User: The target is the STAS/SEC14 domain-containing protein from Lysobacter: MEVTMQTDVRIAGDTLILRIEGHATLADARAAAFDAVMLCRDRGLRRLLLDFLDAAVEPPPFYVQRIDIVQEWAEAAPDGFSLALAAPEALLRPDRAGLYVASRLGLDAHAFTDRVEADRWLRQVRPEETPHERRPAP

The starting nanobody, numbered sequentially rather than by an antibody scheme: QVQLVESGGGLVQAGGSLRLSCVVSGSTIDESLFGWYRQAPGKQRELVAAIFRVVSTLYVDSVKGRFTISKDNAKKTVYLQMNSLKPEDTADYFCNLPGLGPNVPDVWGQGTQVTVSS

Computed backbone of the complex, before any changes:
Amino acid sequence: MEVTMQTDVRIAGDTLILRIEGHATLADARAAAFDAVMLCRDRGLRRLLLDFLDAAVEPPPFYVQRIDIVQEWAEAAPDGFSLALAAPEALLRPDRAGLYVASRLGLDAHAFTDRVEADRWLRQVRPEETPHERRPAP
Amino acid sequence: QVQLVESGGGLVQAGGSLRLSCVVSGSTIDESLFGWYRQAPGKQRELVAAIFRVVSTLYVDSVKGRFTISKDNAKKTVYLQMNSLKPEDTADYFCNLPGLGPNVPDVWGQGTQVTVSS
């Protein structure tokens, strides 16, 4: 039985929430995430939660693709923007080094394997704080 | 070059319906995020609805259940179906295609006026 990709997008306060579940191609997941960043820019939202915990992204991105994806987020992101990626460990491996690249590009981004921790971290972030001040987890 | 042309606005009584159209030229509609925004006199432009490339949709709370955004890729058109219209929906409505990079500006249509009489 094939599980078709399902997406849900909503705004809660100053946060855009994009949830993907089911079987997704990398191209579709990447497109949805970038659309979410652009909508935040155009709507003036400063927080984005990418909730991919129930998604199976295939093929998973290689290291170079991860860097390219993070770079496009950083270039499109509005000022004072924070992004939390909640995803299965398999999607985040072998490294989370993309988040270090994001920080060097001025994008306050962090990855989580727990939706509650992602949401908690995102709510604590302020627009003018340095990214690492809000990275207690995991 | 990409252009957006809105149509379908007009005067309608409260409780009525209108369908706005945004015809897209010079772009591939099925590979783009589109939004509908509105601006009432003396107010800032605000998001109404958006449709993602993966066909997921977003609505602001004030229009949920009443408005539907959709697209027809063959006709290169983005629609906003507006039902159960209220006087508070009176505004200029604009179609938006976000710029896809740091040097690519957003594209906006010229707008179409919707007036809802009580």

Expert: All structures and binding outcomes here are computed predictions, not experimental measurements.

User: What do V54Y and D106S do?

Expert: The predicted effect is strongly negative, with no reliable binding pose. In the parent, Val54 in CDR2 touches target Met5 and Asp28, and Asp106 in CDR3 forms a salt bridge with target Arg41. Tyrosine may crowd the first site, while serine gives up the charge pairing.

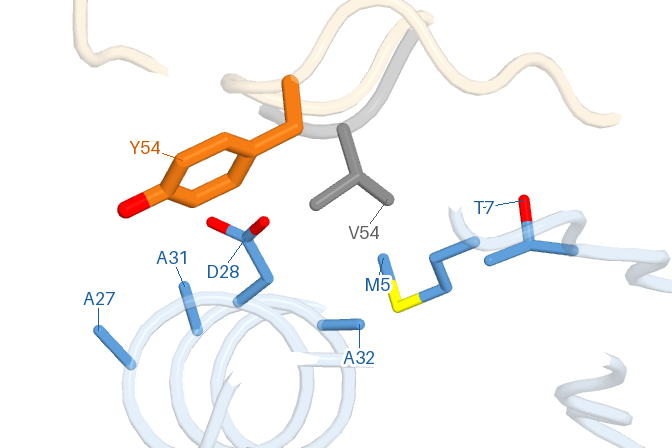
V54Y near target Met5 and Asp28, with the old side chain gray, the new one orange and target residues blue. Only one of the repeated predictions is pictured each time, with dashes for its possible hydrogen bonds; the text counts only contacts that most of the models share.

User: And L33N with L100W?

Expert: They are predicted to be very harmful. Leu33 in CDR1 lies against target Asp35, Met38 and Leu39, and Leu100 also touches that methionine. Polar asparagine may suit this largely greasy patch poorly, or tryptophan may be too bulky.

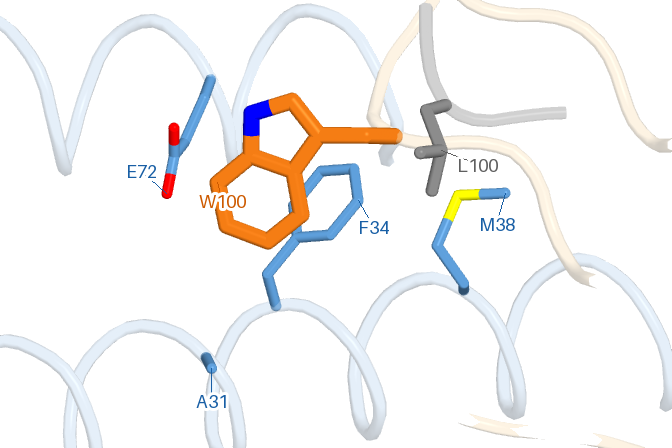
L100W beside target Phe34 and Met38.

User: What about R53S and P98I?

Expert: This is a predicted loss, leaving the pose uncertain. The parent's Arg53 forms a salt bridge with target Asp35 and hydrogen-bonds to the backbone of target Ala31. Its Pro98 rests on target Met38 and may hold CDR3 in shape. Either substitution could be responsible.

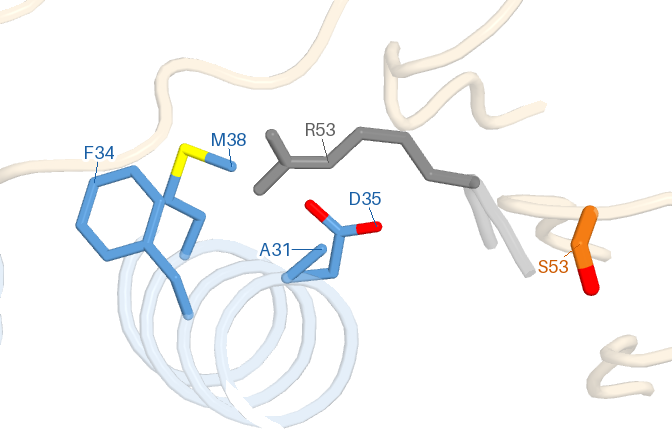
R53S beside target Ala31 and Asp35.

User: How do L33Y and R53G fare?

Expert: The pair is predicted to be severely damaging. Tyrosine may not fit where Leu33 meets target Met38 and Leu39, and glycine removes the side chain that pairs with target Asp35 while probably loosening CDR2.

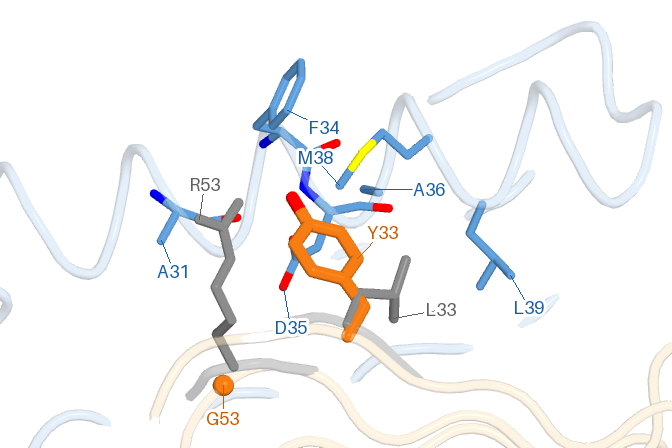
L33Y and R53G near target Asp35, Met38 and Leu39.

User: What happens with L100S and V104L?

Expert: They bring a large predicted gain, and this design becomes the parent. Leu100 touched target Met38, whereas Ser100 meets target Phe34. Binder residue 104 has no lasting contact either way. Elsewhere, Val54 gains a contact with target Ala32, and Arg53 loses its hydrogen bond to target Ala31. The smaller serine may let CDR3 settle better, though its contribution is not isolated.

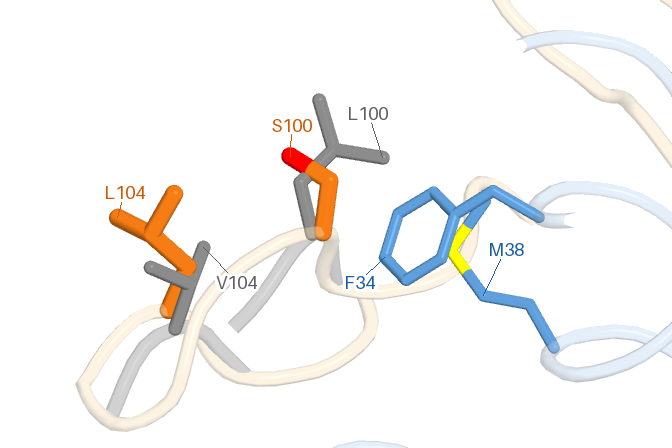
L100S and V104L, with target Phe34 and Met38.

User: What of T28D, S56A and G101R?

Expert: The predicted effect is positive, and all three carry forward. Ser56 hydrogen-bonded to target Thr7; Ala56 only brushes target Thr7 and Val9, but the binder's Val55 backbone now bonds to that threonine. Arg53 also regains its bond to target Ala31. CDR2 may sit more snugly. Binder positions 28 and 101 make no persistent contact, so their part is unexplained.

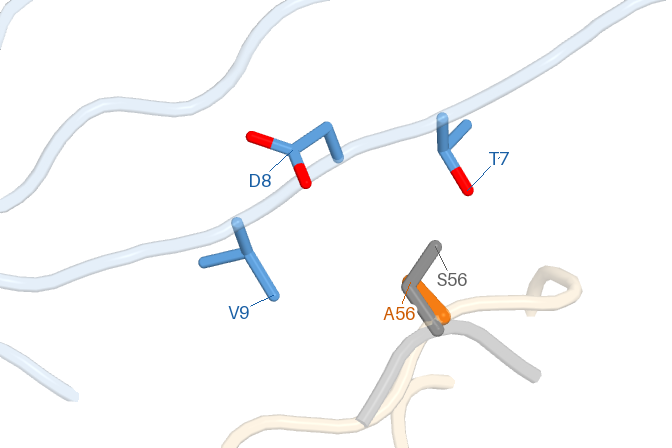
S56A beside target Thr7 and Val9.

User: And F52I with G99Y?

Expert: These are predicted to be very harmful, with no dependable pose. The binder's Phe52 spans target Val9, Asp35, Ala36 and Leu39, a surface isoleucine may underfill. Tyrosine could also disturb the backbone hydrogen bond from Gly99 to target Arg41.

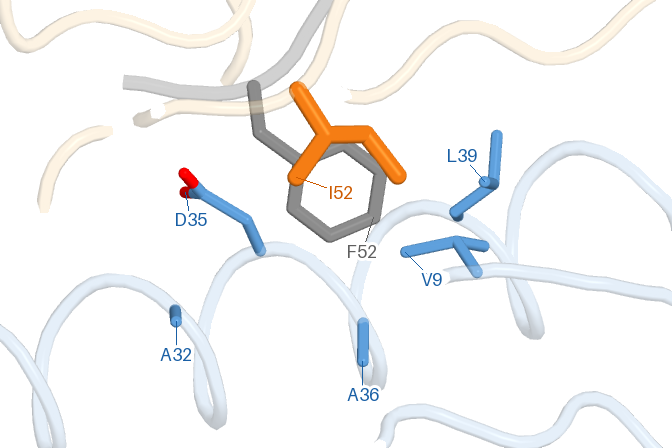
F52I among target Val9, Asp35, Ala36 and Leu39.

User: How about F52K and V55S?

Expert: The predicted loss is large. Lysine puts a charge where the binder's aromatic ring covered mostly nonpolar residues, which is probably costly. Serine might also weaken the loop shape that presents Val55's backbone to target Thr7.

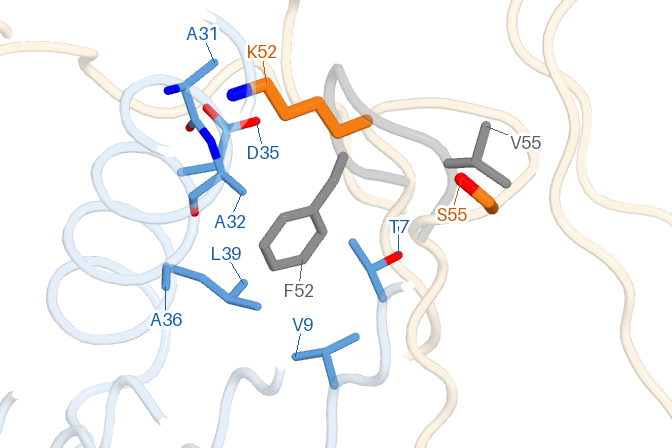
F52K and V55S near target Thr7, Val9 and Leu39.

User: What do A56S and G99Q do?

Expert: They are predicted to be tolerated, with little change, so the parent stays. Ser56 recovers its hydrogen bond to target Thr7 as Val55 loses its own. Gln99 gives up glycine's backbone bond to target Arg41 and only grazes that residue and target Met38, suggesting the bond is dispensable.

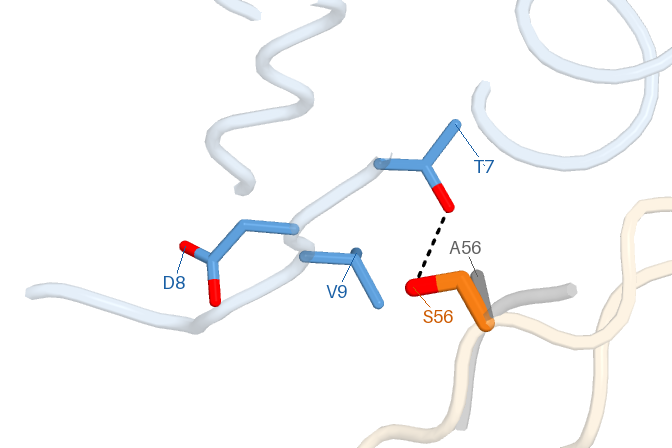
A56S beside target Thr7 and Val9.

User: And L33M, A50P and V55L together?

Expert: The predicted effect is sharply negative. The binder's Leu33 and Ala50 both touch target Leu39, and its Val55 backbone bonds to target Thr7. Proline could distort the strand at position 50, although either hydrophobic swap might also fit badly.

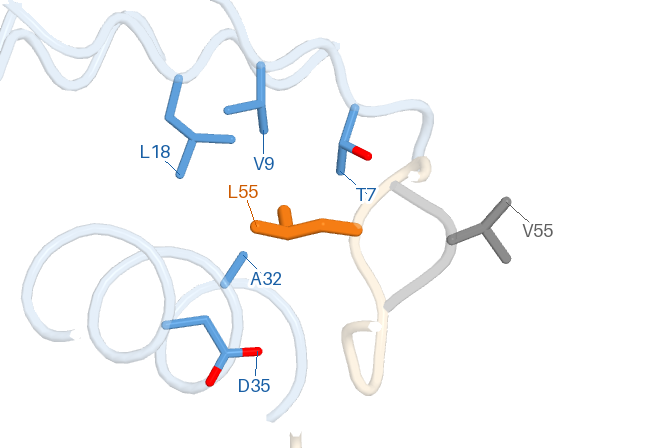
V55L near target Thr7, Val9 and Ala32.

User: What about R53M with P102I?

Expert: This design is predicted to be highly damaging. Methionine cannot replace Arg53's side-chain polar bonds to target Asp35 and Ala31. Isoleucine displaces Pro102, which touches target Glu75 in this parent and may stiffen CDR3.

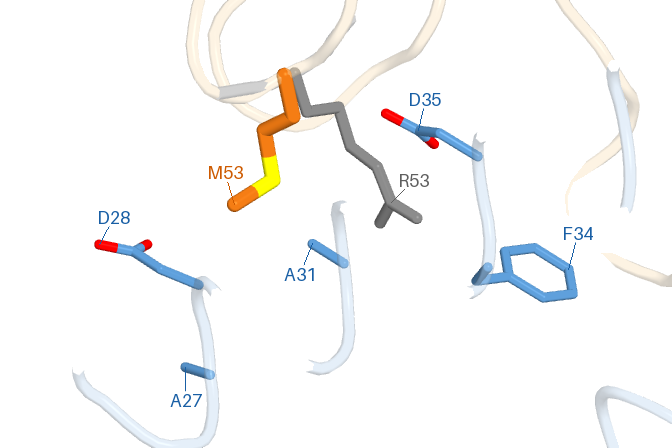
R53M beside target Ala31 and Asp35.

User: How do F52R and V55K fare?

Expert: A large loss is predicted, and the pose becomes unreliable. Target Asp35 is nearby, but a salt bridge probably could not repay losing Phe52's packing against target Val9, Ala36 and Leu39. Lys55 adds another charge beside the backbone bond to target Thr7.

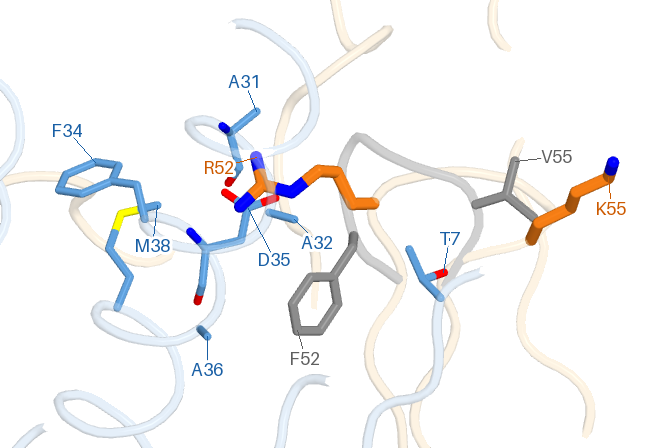
F52R and V55K near target Thr7, Asp35 and Ala36.

User: What happens with R53K and L58H?

Expert: They are predicted to be very harmful. Lysine keeps the charge facing target Asp35 but has less reach and fewer hydrogen-bond donors. Histidine is more polar than Leu58, which lies along target Val9, Arg10 and Ile11, and may pack less well there.

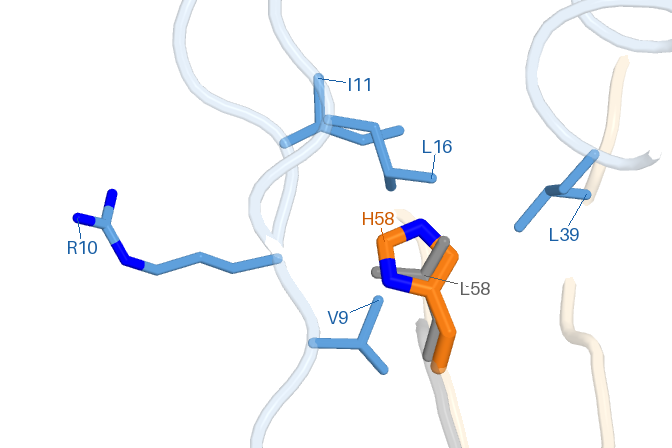
L58H beside target Val9, Arg10 and Ile11.

User: And R53S with L104V?

Expert: This pair is predicted to be advantageous and gives the new parent. Ser53 loses the salt bridge and the contacts with target Ala31, but hydrogen-bonds to target Asp35 through both side chain and backbone. Binder position 104 returns to valine, still without lasting contact. The earlier loss with R53S may therefore reflect P98I or the different parent.

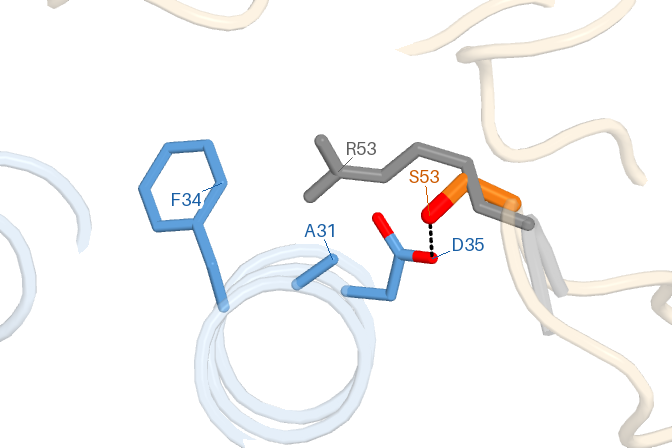
R53S beside target Ala31, Phe34 and Asp35.

User: What of V54I and L58Y?

Expert: They are predicted to be harmless but no real gain, so neither is kept. Ile54 retains valine's contacts with target Asp28 and Ala32 but loses target Met5. Tyr58 covers the same target strand as leucine, and the binder's Pro98 picks up target Asp42.

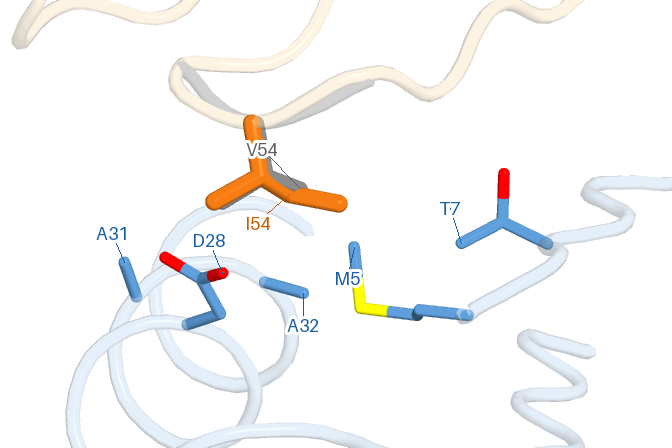
V54I near target Met5, Asp28 and Ala32.

User: And V54F with A56P?

Expert: The predicted effect is strongly negative. Phenylalanine may overfill Val54's space between target Met5, Asp28 and Ala32, as suspected for tyrosine. Proline could also bend CDR2 where Ala56 rests on target Thr7.

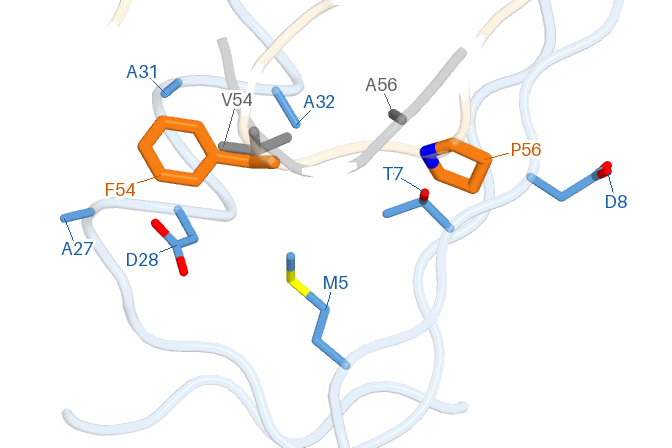
V54F and A56P near target Met5, Thr7 and Asp28.

User: Which design comes out best?

Expert: The one carrying T28D, R53S, S56A, L100S and G101R, with a confidently modelled interface and a large predicted gain over the start: QVQLVESGGGLVQAGGSLRLSCVVSGSDIDESLFGWYRQAPGKQRELVAAIFSVVATLYVDSVKGRFTISKDNAKKTVYLQMNSLKPEDTADYFCNLPGSRPNVPDVWGQGTQVTVSS

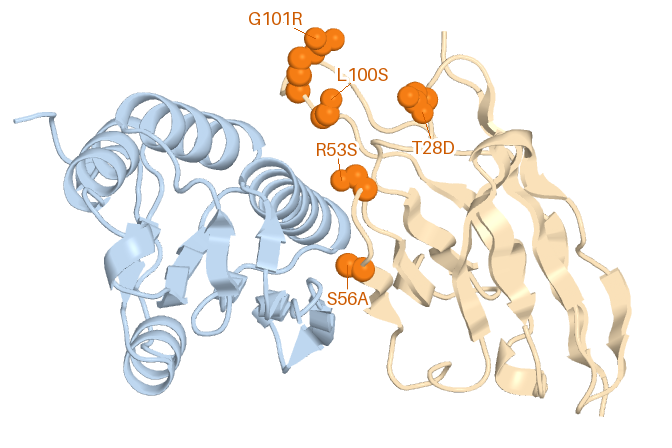
The final complex, with the target pale blue, the binder pale orange and side chains that differ from the start as orange spheres.

User: What does this target want from a binder?

Expert: The predictions favor hydrophobic cover for target Met38 and Leu39, supplied by the binder's Leu33, Leu47, Ala50 and Pro98, with aromatic Phe52 reaching from that helix to target Val9. Leucine or tyrosine at binder position 58 suits the strand from target Val9 to Ile11.

Around that core, they favor a hydrogen-bonding side chain at 53 for target Asp35, where serine suffices, valine or isoleucine at 54, and small residues at 56 and 100. The best design also keeps Val55's backbone bond to target Thr7 and Asp106's salt bridge with target Arg41.

Substitutions always came in groups, so individual blame is uncertain. Still, the predictions argue against replacing binder Leu33, putting a positive charge at 52, aromatic rings at 54, or proline at 50 or 56.